# Antibody Fv design against a Glaciecola histidine kinase domain

The target was a signal transduction histidine kinase dimerisation/phosphoacceptor domain-containing protein from Glaciecola, possibly just one domain of it.

Target sequence: MNSLQQRVHDIRKPLNTISMQAELIKILSHANDTSLKVEEASNKIIFSAKHCSDLLQDLYEEIECLAAKPSASSKDR

Starting Fv: VH: EVQLQQSGPELVKPGASVKMSCKASGYTLTNSYSHWVKQKPGQGLEWIGYINPSSGYTKYNEKFKGKATLTSDKSSSTAYMELSSLASEDSAVYYCAREDYLTDKLYWGQGTLVTVSA VL: NIMMTQSPSSLAVSAGEKVTMSCKSSQSLFNGLFGKIFLAWYQQKPGQSPKLLIYWASKRESGVPDRFTGSGSGTDFTLTISSVQAEDLAVYYCHQDSSRMTFGGGTKLEIK

Structure prediction before any mutation:
């Protein structure tokens, strides 16, 4: 798997965590005395969103680095 | 409140390696990056990198790639940094820091002094 | 990378004077996902770990004296000490938090 493909793969992990914690909140909404569990699941979502954002920034920087390199396909000097 | 306890000072010879630890306590530690920061005497703070202990994902400052290796042990709430091929410029205090992502606060360890002496 | 530039590198003032120091970032520090400005100020006294003063650009940490005020937005930020005390002798760092954490070079405050 190349570097960009690995970056995309790494971003999917926190996205999956967000999905799973959101489903957990839906389940908890049907039960009593769950406010602490809802808060915990919400915090995991927020942290996973931050991690996604950081990984996307890493991907953006890698793409910019590749676009700045002289390439064999470039026709300019 | 988050408390970070770092391993004790190290006196090492050039070319050796050292592995230091940062043990965390508190209820939010699995939901935070573990950062490492270098400070040479009388100088500023220099970010080395972080590890996400939940996923094992690491990110390094390019200057420290090949010098520093970050690992963690979720069961003991401990982060580790190994420094390799030590030289005099590696003599510094090394801090671990955990981030509260909800408030953007850093919780700092007390620092680990590494002295590289011939 | 987001570069953080602090000025001045050092200054000396008499107790009771007002001090202002600057931190400039190479990019906006507003994080749209969290709706906050991820800029913090740390105080490091000799021989100590850094201590948080200000987070989210202007929010004073609990226990920090009212004389410390953070301000600014976008790329330009200021830490102000309205009446400097002897115990304020320290190096002050601005800090940004993104996928790469960076610190400014520091402003050393001395009391004449």
């Amino acid at each position: 798997m190349n570097s960009l493909q690995q970056r995309v793969h790494d971003i999917r992990k926190p996205l999956n965590t967000i999905s799973m914690q959101a489903e957990l909140i839906k389940i908890l909404s049907h039960a009593n005395d769950t406010s602490l569990k809802v808060e915990e699941a919400s915090n995991k979502i927020i942290f996973s969103a931050k991690h996604c954002s950081d990984l996307l920034q890493d991907l953006y920087e890698e793409i910019e680095c590749l676009a700045a390199k002289p390439s064999a396909s470039s026709k300019d000097r | 409140e988050v408390q970070l306890q770092q391993s004790g000072p190290e006196l090492v010879k050039p070319g050796a390696s050292v592995k230091m630890s940062c043990k965390a306590s508190g209820y939010t530690l699995t939901n935070s990056y573990s950062h490492w920061v270098k400070q040479k005497p009388g100088q500023g703070l220099e970010w080395i990198g972080y590890i996400n202990p939940s996923s094992g994902y690491t990110k390094y400052n390019e200057k420290f790639k090949g010098k520093a290796t970050l690992t963690s042990d979720k069961s003991s709430s401990t982060a580790y940094m190994e420094l390799s091929s030590l030289a005099s410029e590696d003599s510094a205090v090394y801090y671990c820091a955990r981030e509260d992502y909800l408030t953007d606060k850093l919780y700092w360890g007390q620092g680990t002094l590494v002295t590289v002496s011939a | 990378n987001i570069m953080m530039t602090q000025s001045p590198s050092s200054l000396a003032v008499s107790a009771g004077e007002k001090v202002t120091m600057s931190c400039k970032s190479s990019q906006s520090l507003f994080n749209g996902l969290f709706g906050k400005i991820f800029l913090a100020w740390y105080q490091q006294k000799p021989g100590q770990s850094p201590k948080l003063l200000i987070y989210w650009a202007s929010k004073r940490e609990s226990g920090v004296p009212d004389r410390f005020t953070g301000s600014g937005s976008g790329t330009d930020f200021t830490l102000t000490i309205s009446s400097v005390q002897a115990e304020d002798l320290a190096v002050y760092y601005c800090h940004q938090d993104s996928s790469r954490m960076t610190f400014g070079g520091g402003t050393k405050l001395e009391i004449k």

No experiment stands behind the structures or binding outcomes here; they are all computed predictions.

## The heavy chain around F47 and H51

Trial 1 was H:N31R, and basically it pushed predicted binding downward. (H: and L: mark the binder's heavy and light chains, target residues have no prefix, and numbering is sequential along each chain.) H:N31, in CDR-H1, had packed against F47, but the arginine variant could not be placed reliably. A long positive side chain may have been unwelcome near K44. The starting Fv stayed as the parent sequence, the best design so far.

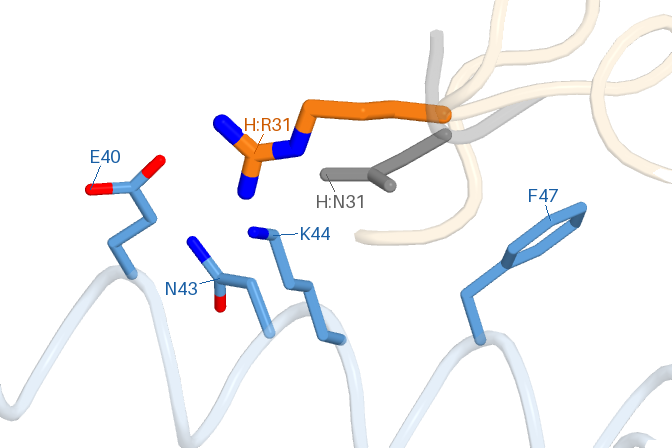
H:N31R laid onto the earlier pose near E40, N43, K44 and F47, with the old side chain gray, the new one orange and target residues blue. The close-ups each come from a single predicted structure, whose polar contacts are dashed; the description keeps to bonds found in a majority of the models.

In trial 2, the binder with H:S32L, H:Y50V and H:K59H was expected to bind less avidly than the parent sequence. H:S32 had only grazed F47, and H:Y50 had grazed H51 and D54, while H:K59 formed a salt bridge with D58. Histidine is shorter and mostly neutral, so it probably could not keep that bridge. With an uncertain pose and simultaneous mutations, though, the cause stayed open.

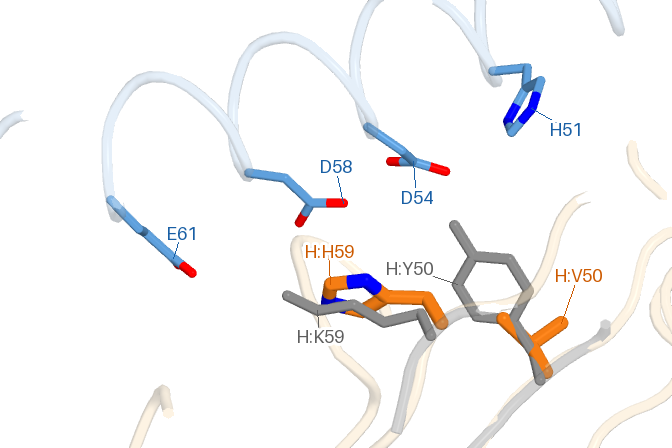
H:K59H and H:Y50V laid onto the earlier pose beside H51, D54, D58 and E61.

## The CDR3 loops and their neighbours

Trial 3 assessed H:S54G, L:S98Y and L:S99T; the modelled binder performed about like the parent sequence. Glycine gave up a faint touch on F47, and L:Y98 merely brushed D54, as serine had. L:T99 still packed on Q57 but lost serine's D54 contact and hydrogen bond to D58, while L:F34 came off I46. Those contacts seemed dispensable here, and the mutations were not kept.

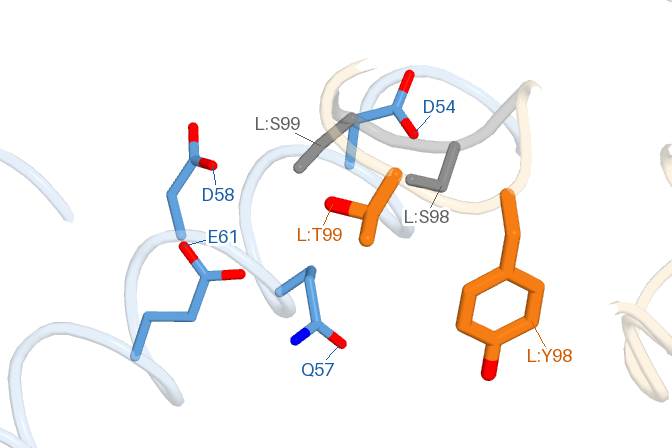
L:S99T and L:S98Y with D54, Q57, D58 and E61.

Trial 4 tested H:L102R, and the prediction placed it far above the parent sequence. The CDR-H3 leucine had packed on I46, whereas arginine only skimmed N43. Elsewhere, H:N31 picked up K44 and L:L33 picked up K50. Arginine can hydrogen-bond at its tip and may have suited this partly polar edge, but the contacts did not explain so large a gain. This variant became the parent sequence.

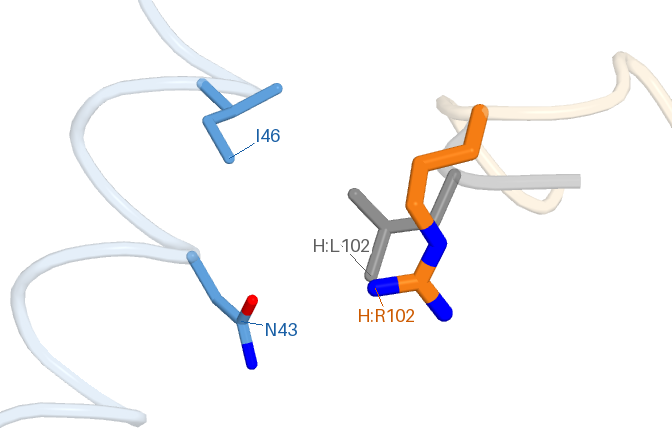
H:L102R beside N43 and I46.

For L:S98A in trial 5, the model suggested that recognition of the target was severely hindered. This CDR-L3 serine had made only marginal contact with D54, yet the alanine variant had no dependable binding pose. The contacts offered no explanation, and an essential hydroxyl was hard to argue from this trial alone. Serine stayed.

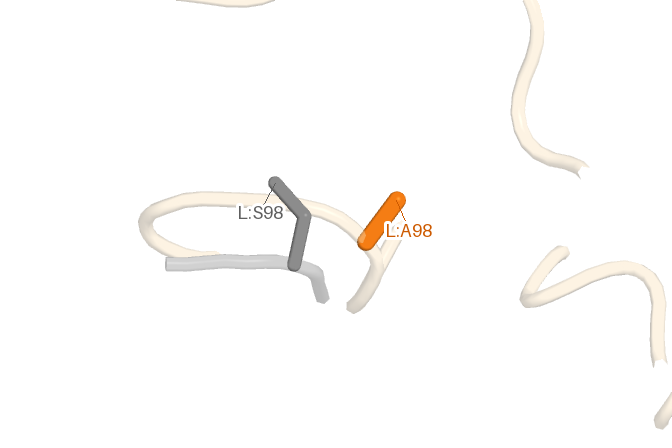
L:S98A laid onto the earlier pose, with no target residue close enough to be drawn.

In trial 6, H:Y101M left the Fv an about equally good binder by prediction. Tyrosine had packed on N43, I46, F47 and K50 and hydrogen-bonded to N43, including its backbone. Methionine held only F47 and K50, and L:L33 lost its K50 contact. Nonpolar bulk against the F47 ring and the K50 stem was apparently sufficient, though tyrosine remained in the parent sequence.

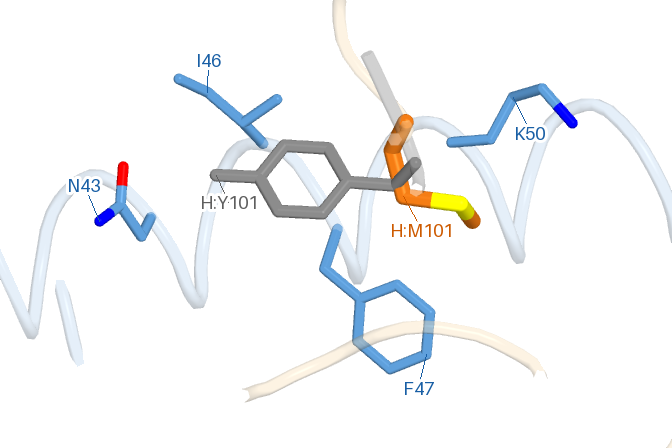
H:Y101M among N43, I46, F47 and K50.

## Across the helical face, from F47 to E61

Trial 7 combined H:T30R, H:S32N and H:Y50I, which basically drove predicted binding sharply downward. H:T30 had no lasting target contact, and H:S32 and H:Y50 lightly touched F47 and H51, respectively. The variant's pose was too uncertain to interpret. As in trial 2, H:S32 and H:Y50 had both changed, so one or both may have supported the loops, but neither was tested alone.

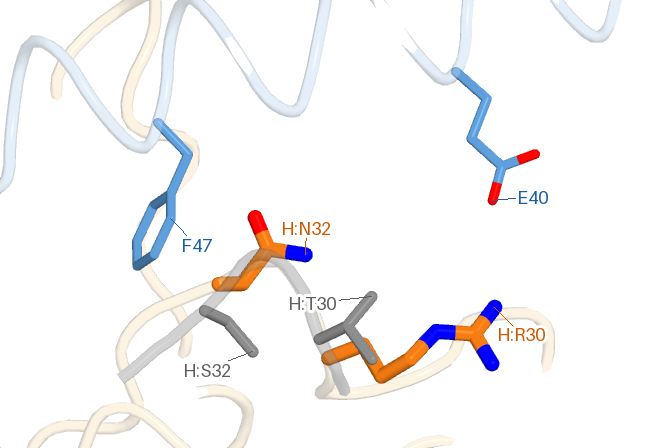
H:S32N and H:T30R near E40 and F47.

The trial 8 binder, with L:L33F, L:S98V and L:S99R, was expected to bind about as avidly as the parent sequence. In CDR-L1, phenylalanine kept leucine's contacts with A49 and K50 and added S53. L:R99 stayed on Q57 and replaced a hydrogen bond to D58 with salt bridges to D58 and E61, and L:R100 bridged to E61 too. L:V98 lost the faint D54 contact. Valine may have offset gains elsewhere, or the added contacts may have mattered little. The set was not adopted.

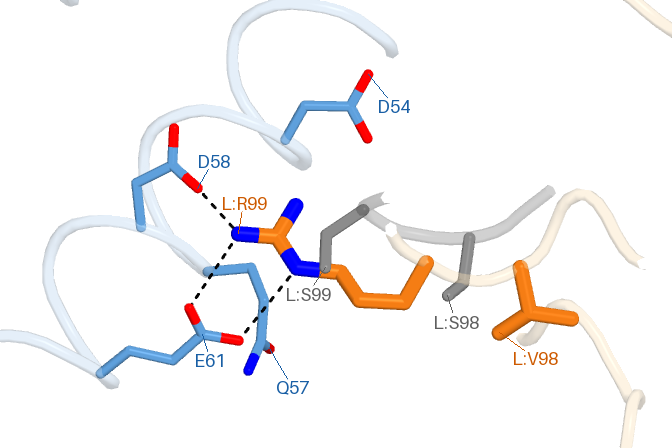
L:S99R and L:S98V near D54, Q57, D58 and E61, with the old binder laid onto the new pose.

Trial 9 assessed H:Y57N, H:D104S and L:S98E; in the calculation, the binder badly underperformed the parent sequence. H:Y57 had spanned D10, H51 and L55 and hydrogen-bonded to D58, while H:D104 and L:S98 sat just within reach of K50 and D54, respectively. No trustworthy pose emerged. Losing the broad ring and putting glutamate beside acidic D54 were both plausible causes.

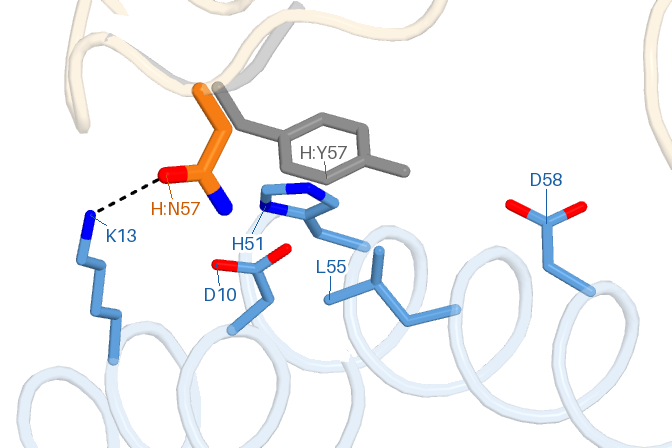
H:Y57N with D10, K13, H51, L55 and D58.

Trial 10 tried H:K59I alone, and the prediction ranked it far below the parent sequence. The CDR-H2 lysine had both packed against D58 and paired with its charge, and the isoleucine variant could not be positioned with any certainty. A branched hydrocarbon offers a carboxylate no partner, which suggested that the charge mattered in this background and fitted trial 2.

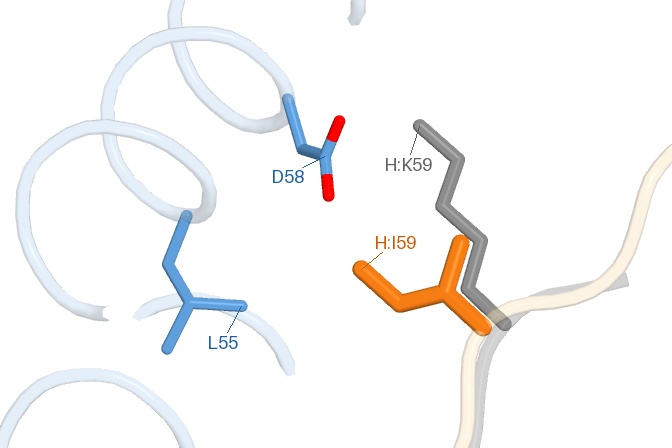
H:K59I laid onto the earlier pose next to L55 and D58.

With L:L33E in trial 11, the model suggested poorer recognition of the target. Leucine had rested on A49 and K50; glutamate only brushed S53, and the Fv adopted a different pose. No salt bridge to K50 appeared. The site seemed to favor nonpolar packing on alanine and the lysine's hydrocarbon stem over an opposite charge, so leucine stayed.

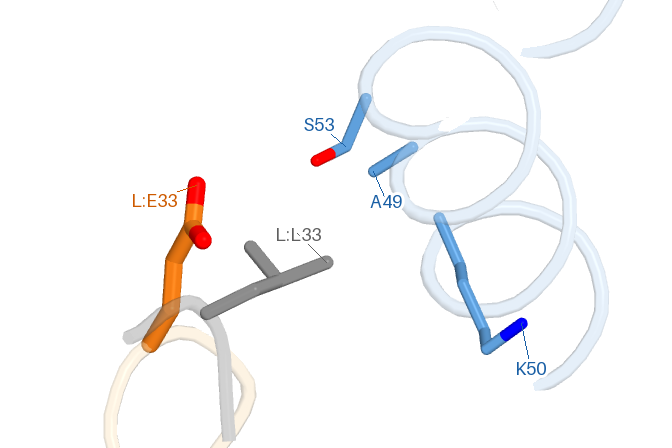
L:L33E with A49, K50 and S53.

## The K13 to T17 patch and the A49 edge

In trial 12, H:N31D, H:S55F and L:L33F left the Fv a stronger predicted binder. H:D31 kept the F47 contact and turned packing on K44 into a salt bridge, consistent with the charge argument from trial 1. H:S55 had hardly reached K13 and H51, but phenylalanine covered both, plus P14, T17 and S48. L:F33 packed only on A49, and H:Y101 lost a hydrogen bond to N43. The new aromatic coverage looked the likeliest contributor, although it was not isolated. All three mutations entered the parent sequence.

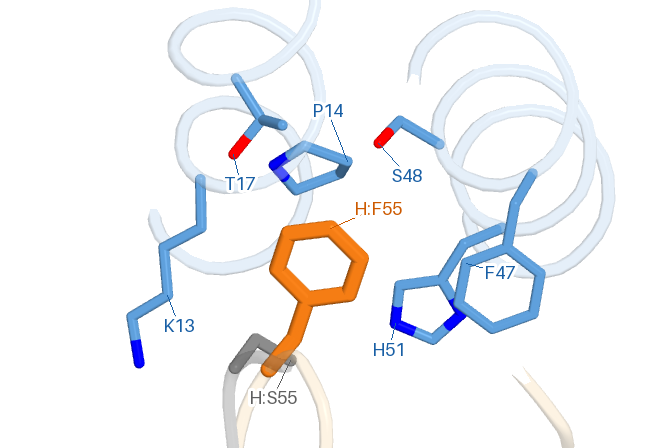
H:S55F with K13, P14, T17, F47, S48 and H51.

Trial 13 brought H:Y101D, L:F33Y and L:S98H, and basically computed binding fell steeply. H:D101 retained only F47, losing tyrosine's contacts with N43, I46 and K50. L:Y33 left A49 and grazed S53, while position L:98 traded a faint touch on D54 for one on Q57. H:F55 came off S48, and L:S99 lost its hydrogen bond to D58. New salt bridges, from H:D104 and L:D97 to K50 and from L:R100 to E61, apparently could not make up for the lost packing.

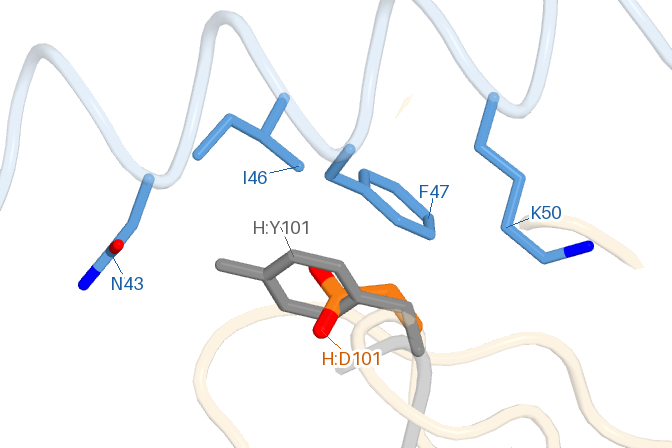
H:Y101D among N43, I46, F47 and K50.

## CDR-H2 and the acidic patch at D58 and E61

In trial 14, the binder with H:S54L, H:D104G and L:S99R was predicted to bind more avidly than the parent sequence. H:L54 packed on F47, which serine had only skimmed, and neither residue at H:104 had a steady contact. L:R99 gave up D54 but packed on Q57 and D58 and formed salt bridges with D58 and E61. L:R100 bridged to the same pair, and L:F33 reached S53. The H:D31 bridge to K44 went, as did packing of H:Y33 on D54 and H:F55 on S48. Better F47 packing and charge pairing could both have helped, though L:S99R had brought no net gain in trial 8's combination. This became the parent sequence.

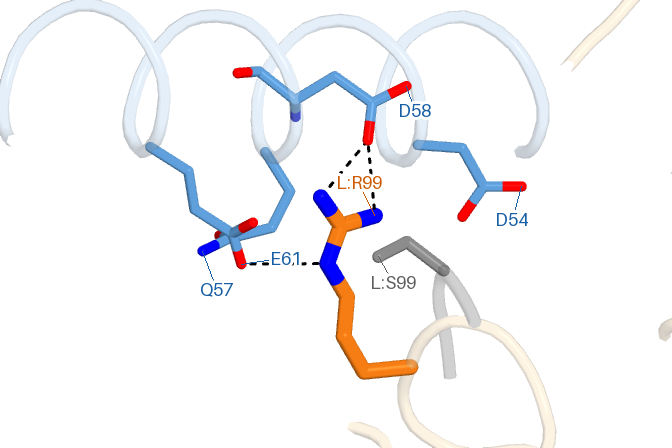
L:S99R near D54, Q57, D58 and E61, with the old binder laid onto the new pose.

Trial 15 assessed H:F55L, H:Y57P and H:R102K; the modelled binder fell well short of the parent sequence. H:L55 kept K13 and P14 but lost T17 and H51, and H:P57 kept H51 but lost D10 and L55. H:R102 had by now been hydrogen-bonding to N43 and packing on I46, whereas lysine only grazed I46. H:L54 also came off F47. Every mutation thinned the interface, so none could be singled out.

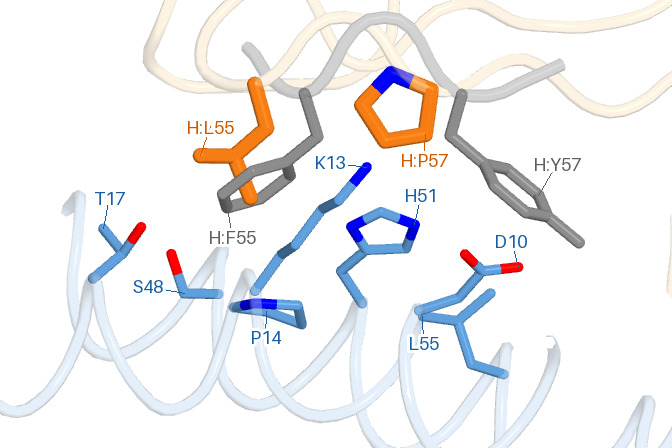
H:F55L and H:Y57P with D10, K13, P14, T17, S48, H51 and L55.

Trial 16 combined H:S34M, L:L29V and L:R100G, and the prediction put it about level with the parent sequence. The first two positions made no sustained target contact before or after. Glycine removed the L:R100 bridges to D58 and E61, and L:R99 lost its Q57 packing and D58 bridge, while H:Y33 regained D54. The acidic patch seemed not to need both arginines. The parent sequence was unchanged.

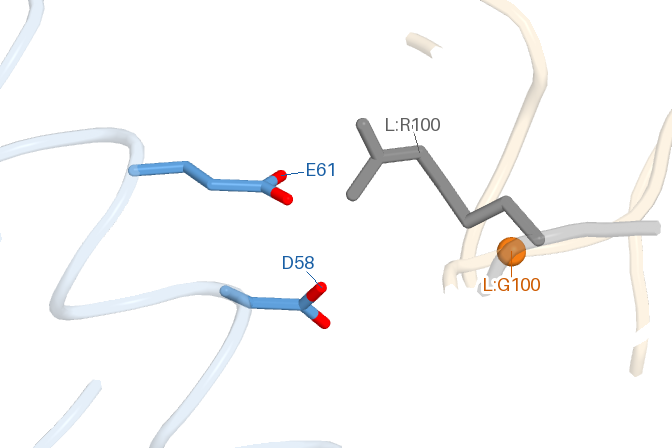
L:R100G beside D58 and E61.

For H:F55K in trial 17, the model suggested that recognition was greatly impaired. Lysine held only K13, giving up P14, T17 and H51, and a regained contact between H:D31 and F47 did not compensate. This single mutation supported the value of the ring, although like-charge repulsion from K13 may have added to the loss.

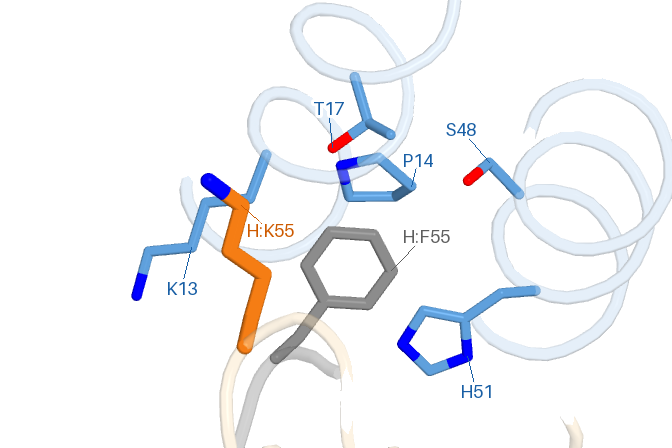
H:F55K with K13, P14, T17, S48 and H51.

In trial 18, H:Y50S, H:Y57I and H:R102N left the Fv a much weaker predicted binder. H:S50 lost the light touches on H51 and D54, H:I57 kept D10 and H51 but not L55, and H:N102 lost both N43 and I46. H:Y101 gained a hydrogen bond to N43, but H:L54 left F47 and L:R100 lost its E61 bridge. The smaller side chains probably lacked reach, with each one's share unknown.

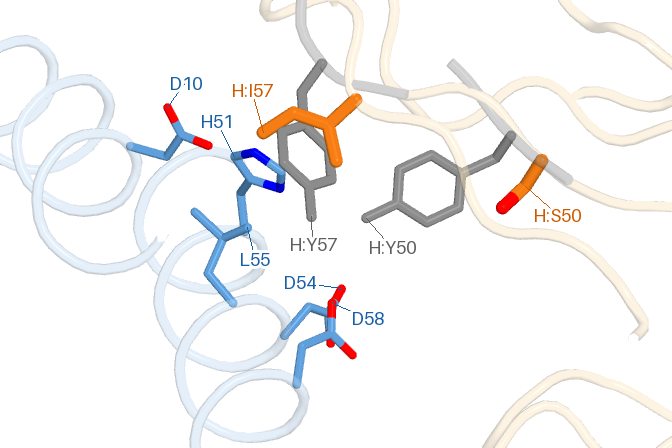
H:Y57I and H:Y50S with D10, H51, D54, L55 and D58.

## What the target wanted from a binder

The best design was the trial 14 variant, carrying H:N31D, H:S54L, H:S55F, H:L102R, H:D104G, L:L33F and L:S99R. It was predicted to bind far better than the starting Fv, with a confidently modelled interface.

Final Fv: VH: EVQLQQSGPELVKPGASVKMSCKASGYTLTDSYSHWVKQKPGQGLEWIGYINPLFGYTKYNEKFKGKATLTSDKSSSTAYMELSSLASEDSAVYYCAREDYRTGKLYWGQGTLVTVSA VL: NIMMTQSPSSLAVSAGEKVTMSCKSSQSLFNGFFGKIFLAWYQQKPGQSPKLLIYWASKRESGVPDRFTGSGSGTDFTLTISSVQAEDLAVYYCHQDSRRMTFGGGTKLEIK

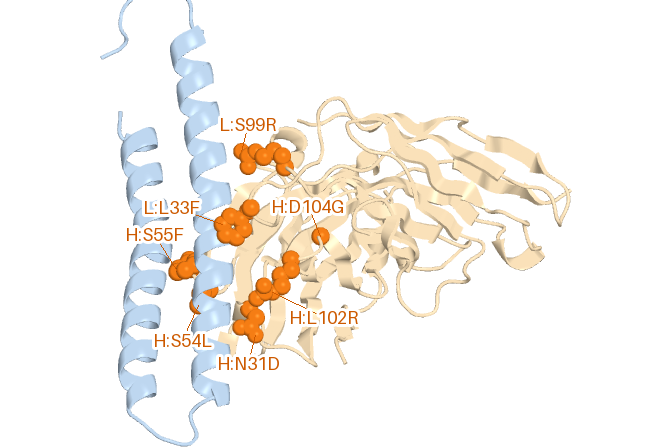
The whole final complex, with the target pale blue, the binder pale orange and side chains that differ from the start as orange spheres.

The predictions favored broad packing around F47 and H51. H:Y33 and H:N52 lay against both and supplied hydrogen bonds, H:L54 covered F47, and aromatic rings at H:55 and H:57 extended the surface to K13, P14, T17, D10 and L55. Along I46, A49 and K50, they favored bulky, largely nonpolar side chains: tyrosine or methionine at H:101, leucine or phenylalanine at L:33, and the existing L:F34.

At the edges, they favored arginine at H:102 beside N43 and positive charge facing D58 and E61. L:R99 and L:R100 supplied that charge, though the latter looked dispensable. H:K59 was worth keeping on the evidence of trial 10, despite making no steady contact in the final model.

The changes to avoid, by these predictions, were positive charge at H:31 or H:55, acid at L:33, and alanine at L:98. Acid at H:101 and replacements of H:S32, H:Y50 or H:Y57 also fared poorly, but only ever in combination, so those warnings were less certain.